# A nanobody against a Paenibacillaceae glyoxylase-like hydrolase

The starting design was a 125-residue nanobody modelled against a glyoxylase-like metal-dependent hydrolase (beta-lactamase superfamily II) from Paenibacillaceae, with all three CDR loops touching the target.

Target sequence: MRISEKVYWIGSGLLGMNATDELDCNVYLLDGGSEQAIIDCGTGYGLMNIMEELRRDGFDPESVRYILLTHAHMDHAGGAAAMRELTGARIVASRLSASFLERGDEEAIGLAQAREADVYPSDCRLNACKVDSVVEHGQLMQIGDLTVEVIETPGHSCDMISFFIPDIRTLFCSDNVFVGGRIAAIDTPDFSMDQLFQSLMRLGNLHVERLMPGHLTPVVRNGIVPIRKAVDQFMCGSIPESIV

Starting design: EVQLVESGGGVVQPGGSLRLSCAASGFIFSLTQMYWYRQAAGIERELIAAIGPRGRTRYVDSVKGRFTISRDNSENTMYLQMNSLRAEDTGLYYCARPKGLLFGFFSWRESNLSWGQGTLVTVSS

Predicted complex (target, then binder):
Amino acid sequence: MRISEKVYWIGSGLLGMNATDELDCNVYLLDGGSEQAIIDCGTGYGLMNIMEELRRDGFDPESVRYILLTHAHMDHAGGAAAMRELTGARIVASRLSASFLERGDEEAIGLAQAREADVYPSDCRLNACKVDSVVEHGQLMQIGDLTVEVIETPGHSCDMISFFIPDIRTLFCSDNVFVGGRIAAIDTPDFSMDQLFQSLMRLGNLHVERLMPGHLTPVVRNGIVPIRKAVDQFMCGSIPESIV
Amino acid sequence: EVQLVESGGGVVQPGGSLRLSCAASGFIFSLTQMYWYRQAAGIERELIAAIGPRGRTRYVDSVKGRFTISRDNSENTMYLQMNSLRAEDTGLYYCARPKGLLFGFFSWRESNLSWGQGTLVTVSS
Repeated sequence: MRISEKVYWIGSGLLGMNATDELDCNVYLLDGGSEQAIIDCGTGYGLMNIMEELRRDGFDPESVRYILLTHAHMDHAGGAAAMRELTGARIVASRLSASFLERGDEEAIGLAQAREADVYPSDCRLNACKVDSVVEHGQLMQIGDLTVEVIETPGHSCDMISFFIPDIRTLFCSDNVFVGGRIAAIDTPDFSMDQLFQSLMRLGNLHVERLMPGHLTPVVRNGIVPIRKAVDQFMCGSIPESIV
Repeated sequence: EVQLVESGGGVVQPGGSLRLSCAASGFIFSLTQMYWYRQAAGIERELIAAIGPRGRTRYVDSVKGRFTISRDNSENTMYLQMNSLRAEDTGLYYCARPKGLLFGFFSWRESNLSWGQGTLVTVSS
């Protein structure tokens, strides 16, 4: 589904529009013109449905040049190995995400714990995935006609990065912040409320018109407002409401 | 606002049965691990049963085989079927949820839970 000039919402689970597997995060296609990128992969269970949404929007899976991973949690990166094979696209991730994905490290990404908590099926497994490019804070990438800036935004997880496209004022913020200034607070060893606050202050300095979160609805106008609302709550000594 | 409302408590004879309900709102119930706790007079609350989002259940030994926890995700409701009730089952019964998404962490404090107000169960002849 087209949600802005260059951005398509092609995957979403129960917390979104429920168009693919119920456990999927929001999956986006970024249209650079001559080539495309996909942001995140879902769980892998919804892979064929995600490809069907991509084709329905008039794109060819083989035209996808890059898969940009925000972090290695199962609902974001679980489909990475299969999507890489199906599209031929290059996997792009942070150094920490790459380490977890290449080892198939279910403990480091919290999948072992999430299965124990009955969030995922007992037979859910992470397929190890090669990462073709490791990116760092401040790195610029070219996706067709679009310049993408990598921003390190740890807090929800230690490995999280965000992708900002200045020319279209669009931020793929993953699980940093959601509509209404809500956060995703989880009880994992690598969650840090202090880092989340610092990351949100960093994002609050960007000129964001469009906010593309990992769950719930995209914010296609005034996308900076949810970010600043969350920052204001932290500055007042409060913790923003969590979606979970 | 997160709300948890228990119902179905009452007075019952030993060997009897009760069914408790917990109506939930203000969060994504279908993705949330849910708990039943009980509190006898003069004792701290104790976990008695847990149910995961997908229906995986756990029980403490004192209730195994007598109590059944269940959930209806379409109605945002959790249940506790209590059979073969004993005098020691008397107490205030609470439903609870974790404040954050749990990934199998069992060493958590009561400060990390949201609670209902409780429903009283009395087992007496």

Numbering runs sequentially along each chain, not by an antibody scheme. In CDR1, Ile28 and Leu31 rested against target Leu15. CDR2 gathered around target Asp118 with Pro53, Arg54, Gly55 and Arg56. In CDR3, Arg97 hydrogen-bonded to the backbone of target Val244, Leu101 and Leu102 lay along target Ile186 and Asp187, and Phe103 met the target helix carrying Gln113 and Ala114.

All structures and outcomes here were computed predictions, and nothing was measured at the bench.

## CDR2 beside target Asp118

Step 1, G52D, was strongly disfavored by the calculation. Binder Gly52 had only grazed target Ala117 and Asp118, and with aspartate there the nanobody could not be placed reliably. A side chain may not fit so close to the target.

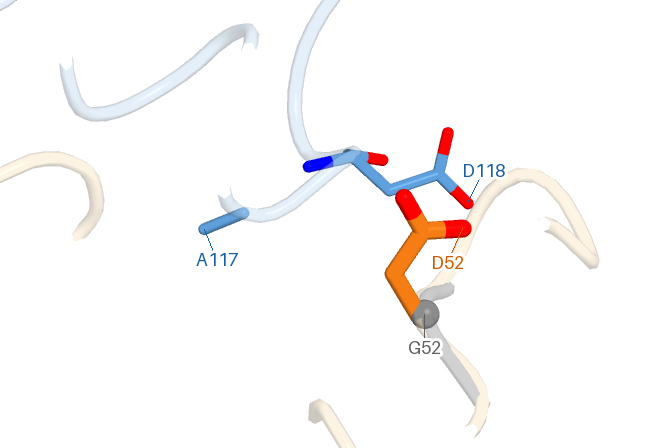
G52D laid onto the earlier pose near target Ala117 and Asp118, with the old residue gray, the new one orange and the target blue. Throughout, dashed lines are the polar contacts of just the one model drawn; the description keeps to bonds found in a majority of the models.

Step 2 tried P53H, which the calculation also strongly disfavored. Binder Pro53 had leaned on target Asp118, while the variant had no dependable pose. Proline's compact ring and restricted backbone probably helped shape this turn.

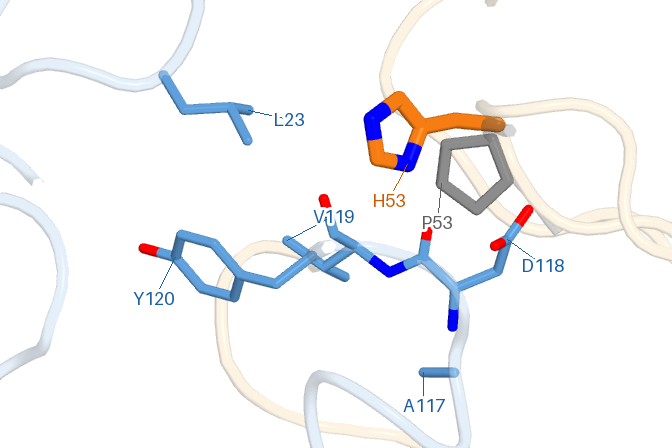
P53H near target Leu23, Asp118 and Tyr120.

## CDR1 and CDR3 along the target loops

In step 3, L31G, G100I, L101G and L102V together were neither favored nor disfavored, so the baseline stayed. Binder Gly31 lost the contact with target Leu15, and Gly101 gave up packing against target Ile186 and Val244.

In exchange, binder Ile100 settled against target Ala185 and Asp187, and Gly101 made backbone hydrogen bonds to both, where leucine had bonded only to Asp187. Binder Val102 still touched that aspartate, and the backbone of Phe103 gained a bond to it. These gains may have offset the lost hydrophobic contacts.

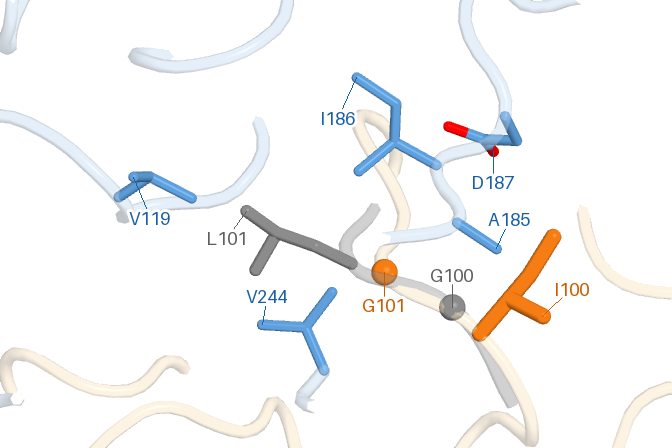
L101G and G100I with target Ala185, Ile186, Asp187 and Val244.

## The CDR2 turn and its surroundings

Step 4 combined R54Y, G55I, P98L and F105M and was heavily disfavored. Binder Arg54 had formed a salt bridge with target Glu22 and lain against Asp118, Tyr120 and Pro121. Its backbone and that of binder Gly55 had also bonded to target Asp118, whereas binder Pro98 and Phe105 had no lasting contact. No reliable pose remained, plausibly because the charge pair was removed or the turn lost glycine's flexibility.

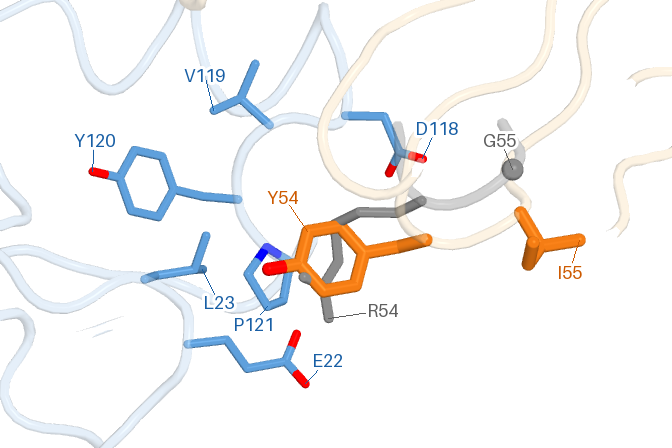
R54Y and G55I near target Glu22, Asp118, Tyr120 and Pro121.

L31Y, G52K, P53E and F106K made up step 5, and the calculation strongly disfavored them. Binder Leu31 had touched target Leu15, Gly52 and Pro53 had sat by target Asp118, and Phe106 had made no stable contact. The variant could not be positioned with confidence. Crowding in CDR2 would fit the first two steps, although no replacement was isolated.

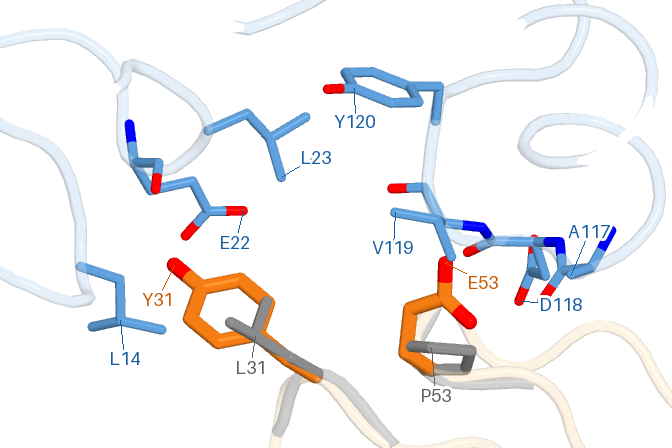
L31Y and P53E laid onto the earlier pose, near target Leu14, Glu22 and Asp118.

Step 6, R56K with F106W, was favored by the calculation, and both replacements entered the baseline. Like the arginine before it, binder Lys56 hydrogen-bonded to the backbone of target Glu116 and held target Asp118 through packing and a backbone bond. Binder position 106 had no persistent contact before or after, so the contacts did not explain the gain.

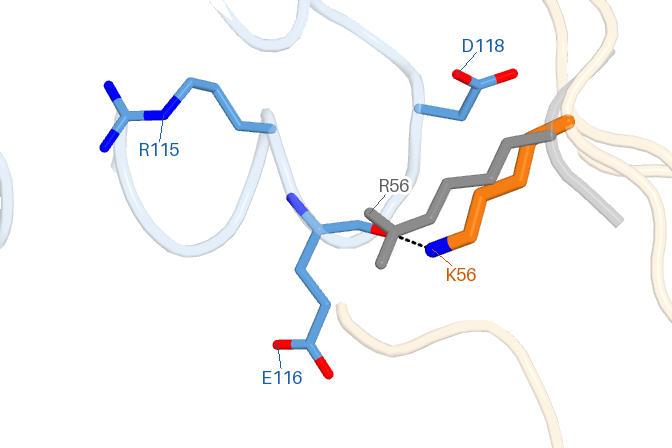
R56K beside target Arg115, Glu116 and Asp118.

Step 7 paired Q33W with R54I and was strongly disfavored against this new baseline. Binder Gln33 had hydrogen-bonded to the backbone of target Ala117, and Arg54 had paired with target Glu22. The variant found no convincing pose. Isoleucine cannot form that salt bridge, but tryptophan's bulk may also have mattered.

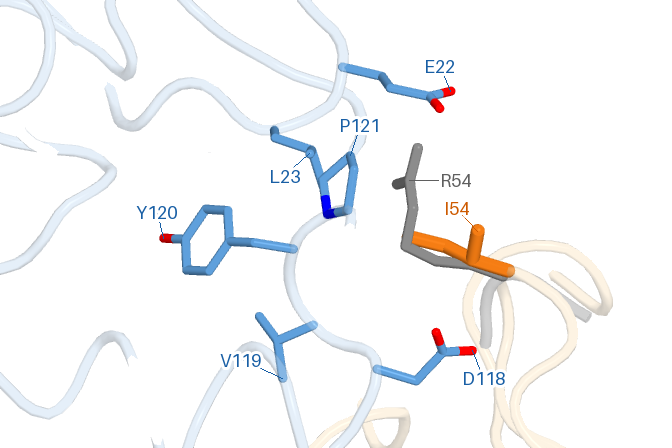
R54I near target Glu22, Asp118, Tyr120 and Pro121.

## Around target Ala117, Asp187 and Val244

Q33Y, P53H, L102Y and G104V came together in step 8 and were heavily disfavored. Beforehand, binder Gln33 had bonded to target Ala117, Pro53 and Leu102 had touched target Asp118 and Asp187 respectively, and Gly104 had brushed the target helix. Afterwards the placement was uncertain. P53H had been costly alone, so the step said little about the other three.

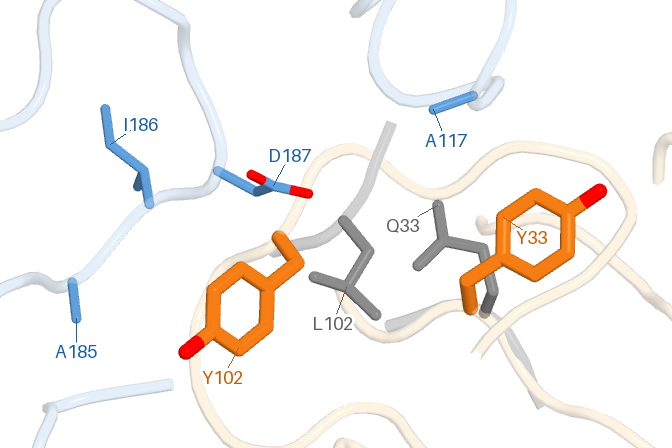
L102Y and Q33Y near target Ala117, Ile186 and Asp187.

Step 9 introduced I28L, G52E, G55R and G100R, a set the calculation strongly disfavored. Binder Ile28 had contacted target Leu15, Gly52 and Gly55 had bordered target Asp118, and Gly100 had skimmed target Ala185 and Val244. No trustworthy pose emerged. Swapping three glycines for large charged residues may have crowded the interface or altered the loops.

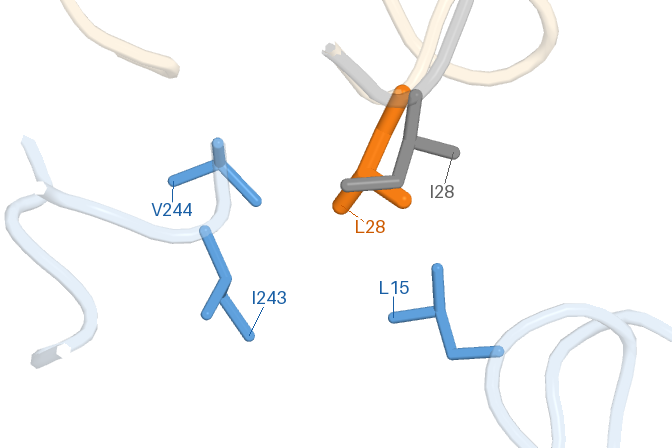
I28L laid onto the earlier pose, with target Leu15, Ile243 and Val244.

In step 10, Q33M, R54I, G55L and L101W were disfavored by a wide margin. The original residues had all engaged the target: Gln33 at target Ala117, Arg54 and Gly55 at target Asp118, and Leu101 at target Ile186 and Val244. The nanobody no longer docked reliably. Losing the salt bridge to target Glu22 was one possible cause among several.

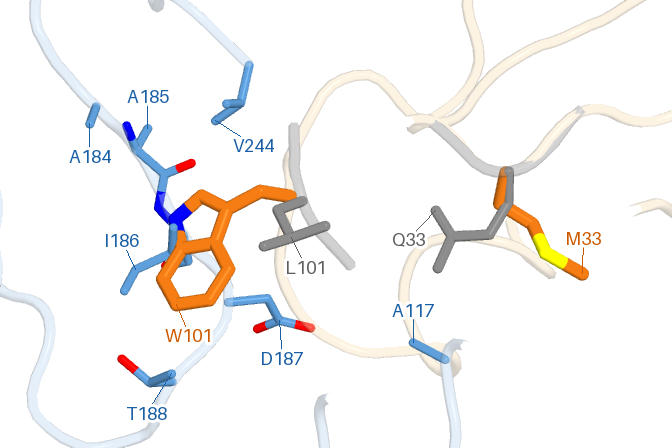
L101W and Q33M laid onto the earlier pose, near target Ala117, Ile186 and Val244.

Step 11 brought Q33A, L102T, F103Y and G104I; the calculation favored the set, and all four were carried forward. Binder Tyr103 kept phenylalanine's contacts with target Gln113, Ala114 and Thr188, adding Gly110 and Ile186 while dropping Asp187. Binder Ile104 now pressed against that aspartate, which Thr102 touched more lightly than leucine had.

Binder Ala33 lost the hydrogen bond to target Ala117, so that bond was dispensable in this setting. A better CDR3 fit between the target's helix and loop was a reasonable inference, but no single replacement could be credited.

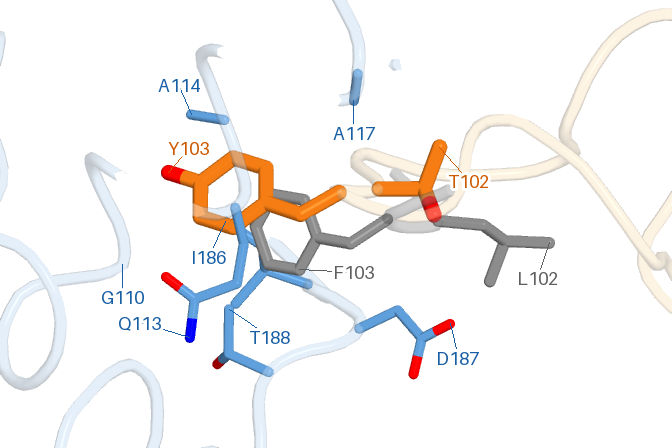
F103Y and L102T with target Gly110, Gln113, Ala114, Asp187 and Thr188.

## The margins of the interface

Step 12, W108V alone, was favored and joined the baseline. Neither residue at binder position 108 made steady contact with the target. Elsewhere, binder Arg54 regained its salt bridge to target Glu22, absent from the preceding model, and the Tyr103 backbone bonded to target Asp187. The smaller side chain may have acted indirectly, by changing how CDR3 settled.

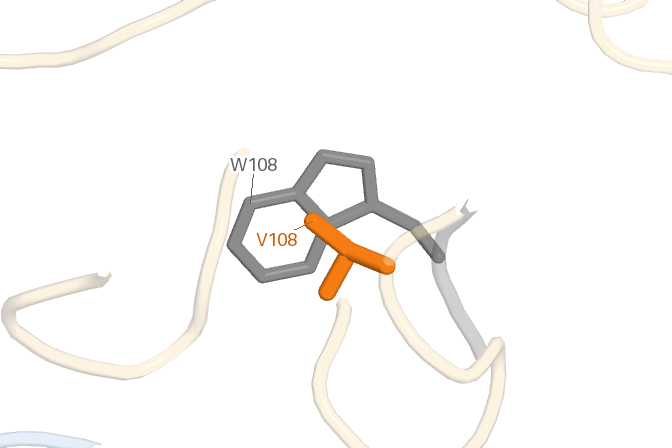
W108V, with no target residue close enough to be drawn.

K56H, in step 13, was disfavored by the calculation. In the baseline, binder Lys56 made both a salt bridge with target Glu116 and a hydrogen bond to its backbone. His56 lost both, although it kept the contacts with target Asp118, and binder Ile104 regained packing against target Asp187. Histidine, shorter and mostly neutral, probably could not serve the glutamate as lysine or arginine did.

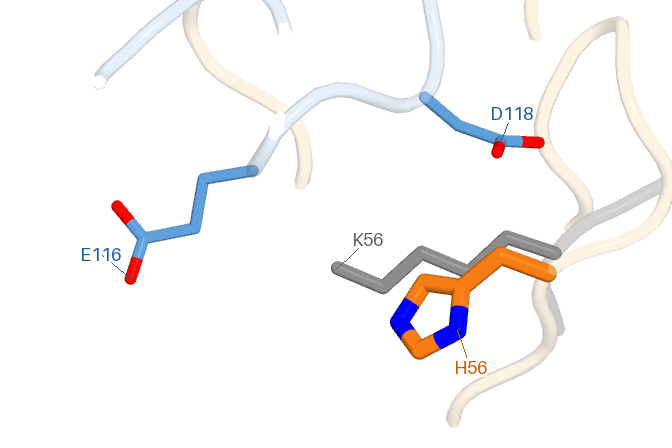
K56H beside target Glu116 and Asp118.

## The target helix and neighboring loops

Step 14 combined L31I, G52Y, R97G and Y103W and was strongly disfavored. Binder Leu31 had covered target Leu14 and Leu15, Gly52 had grazed target Asp118, Arg97 had bonded to target Val244, and Tyr103 had spanned the target's helix and loop. With no reliable pose and four sites disturbed, the cause stayed unresolved, though bulk at position 52 was again a candidate.

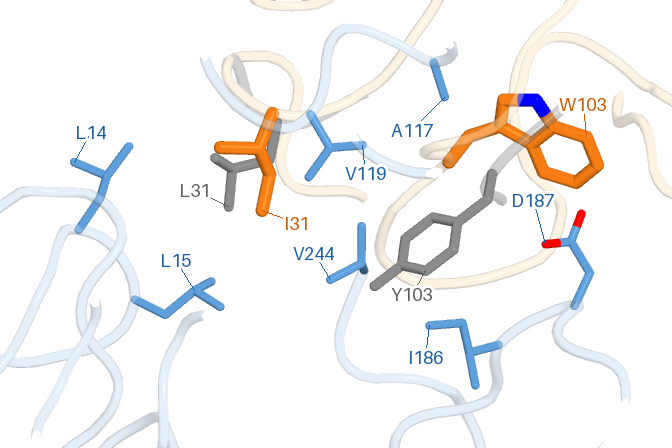
Y103W and L31I laid onto the earlier pose, near target Leu14, Leu15, Val119 and Ile186.

Step 15 was the single replacement Y103A, which the calculation heavily disfavored. Binder Tyr103 had nestled among target Gly110, Gln113, Ala114, Val119, Ile186 and Thr188. Alanine kept only the Gln113 contact and also lost the backbone bond to target Asp187. The aromatic ring appeared to fill this space and perhaps held its own backbone in position as well.

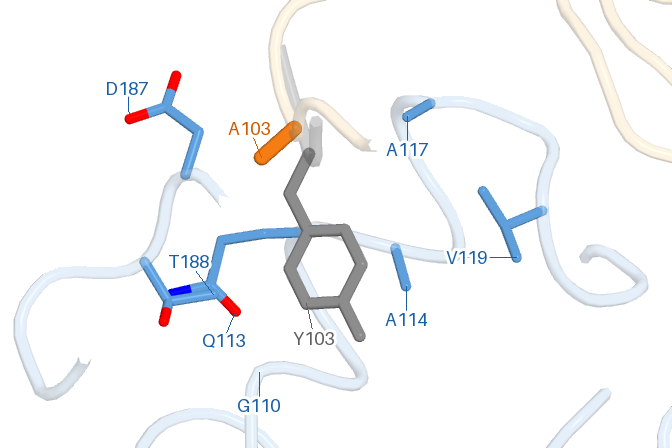
Y103A with target Gly110, Gln113, Ala114, Val119 and Thr188.

S30F, P53H, R54L and F105H, in step 16, were strongly disfavored. Binder Ser30 had brushed target Leu14, Phe105 had come to rest on target Ala117, and Pro53 and Arg54 had held target Asp118. The variant's placement was unreliable. It repeated the costly P53H and removed the partner of target Glu22, so the other two replacements could not be judged.

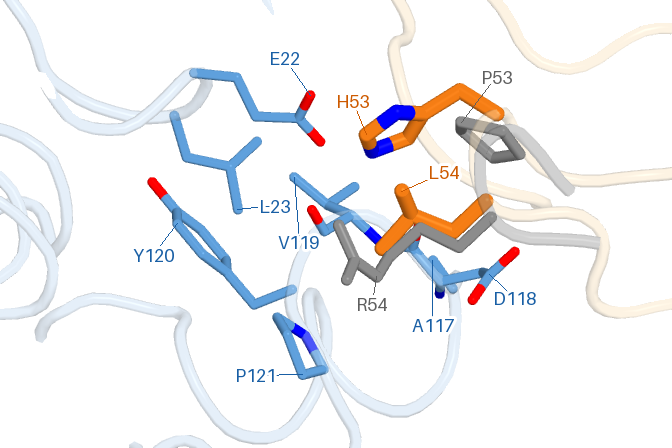
R54L and P53H near target Glu22, Asp118, Tyr120 and Pro121.

## The whole interface

The best design was the baseline left by step 12, carrying Q33A, R56K, L102T, F103Y, G104I, F106W and W108V. The calculation strongly favored it over the start, and its predicted interface was moderately confident.

Final design: EVQLVESGGGVVQPGGSLRLSCAASGFIFSLTAMYWYRQAAGIERELIAAIGPRGKTRYVDSVKGRFTISRDNSENTMYLQMNSLRAEDTGLYYCARPKGLTYIFWSVRESNLSWGQGTLVTVSS

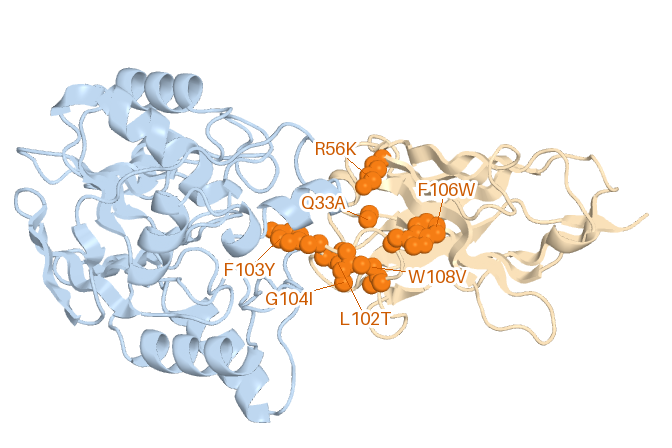
The final complex, with the target pale blue, the binder pale orange and side chains that differ from the start as orange spheres.

The predictions favored a binder that held two neighboring patches. Around target Asp118, they preferred a compact CDR2 turn of Gly52, Pro53 and Gly55, with long cationic side chains at 54 and 56 reaching target Glu22 and Glu116. Between the target helix and the Asp187 loop, they preferred an aromatic ring at binder position 103. In the best design this was tyrosine, with Thr102 hydrogen-bonding to target Asp187.

Hydrophobic binder residues supported these patches: Ile28 and Leu31 at target Leu15, Leu101 at target Ile186 and Val244, and Phe105 at target Ala117. The leucines at 31 and 101 could be given up when other contacts formed.

The clearest replacements to avoid, each disfavored alone, were aspartate at 52, histidine at 53 or 56, and alanine at 103. Every design that replaced binder Arg54 or Gly55 was also strongly disfavored, though always alongside other changes, so the predictions favored leaving that turn intact.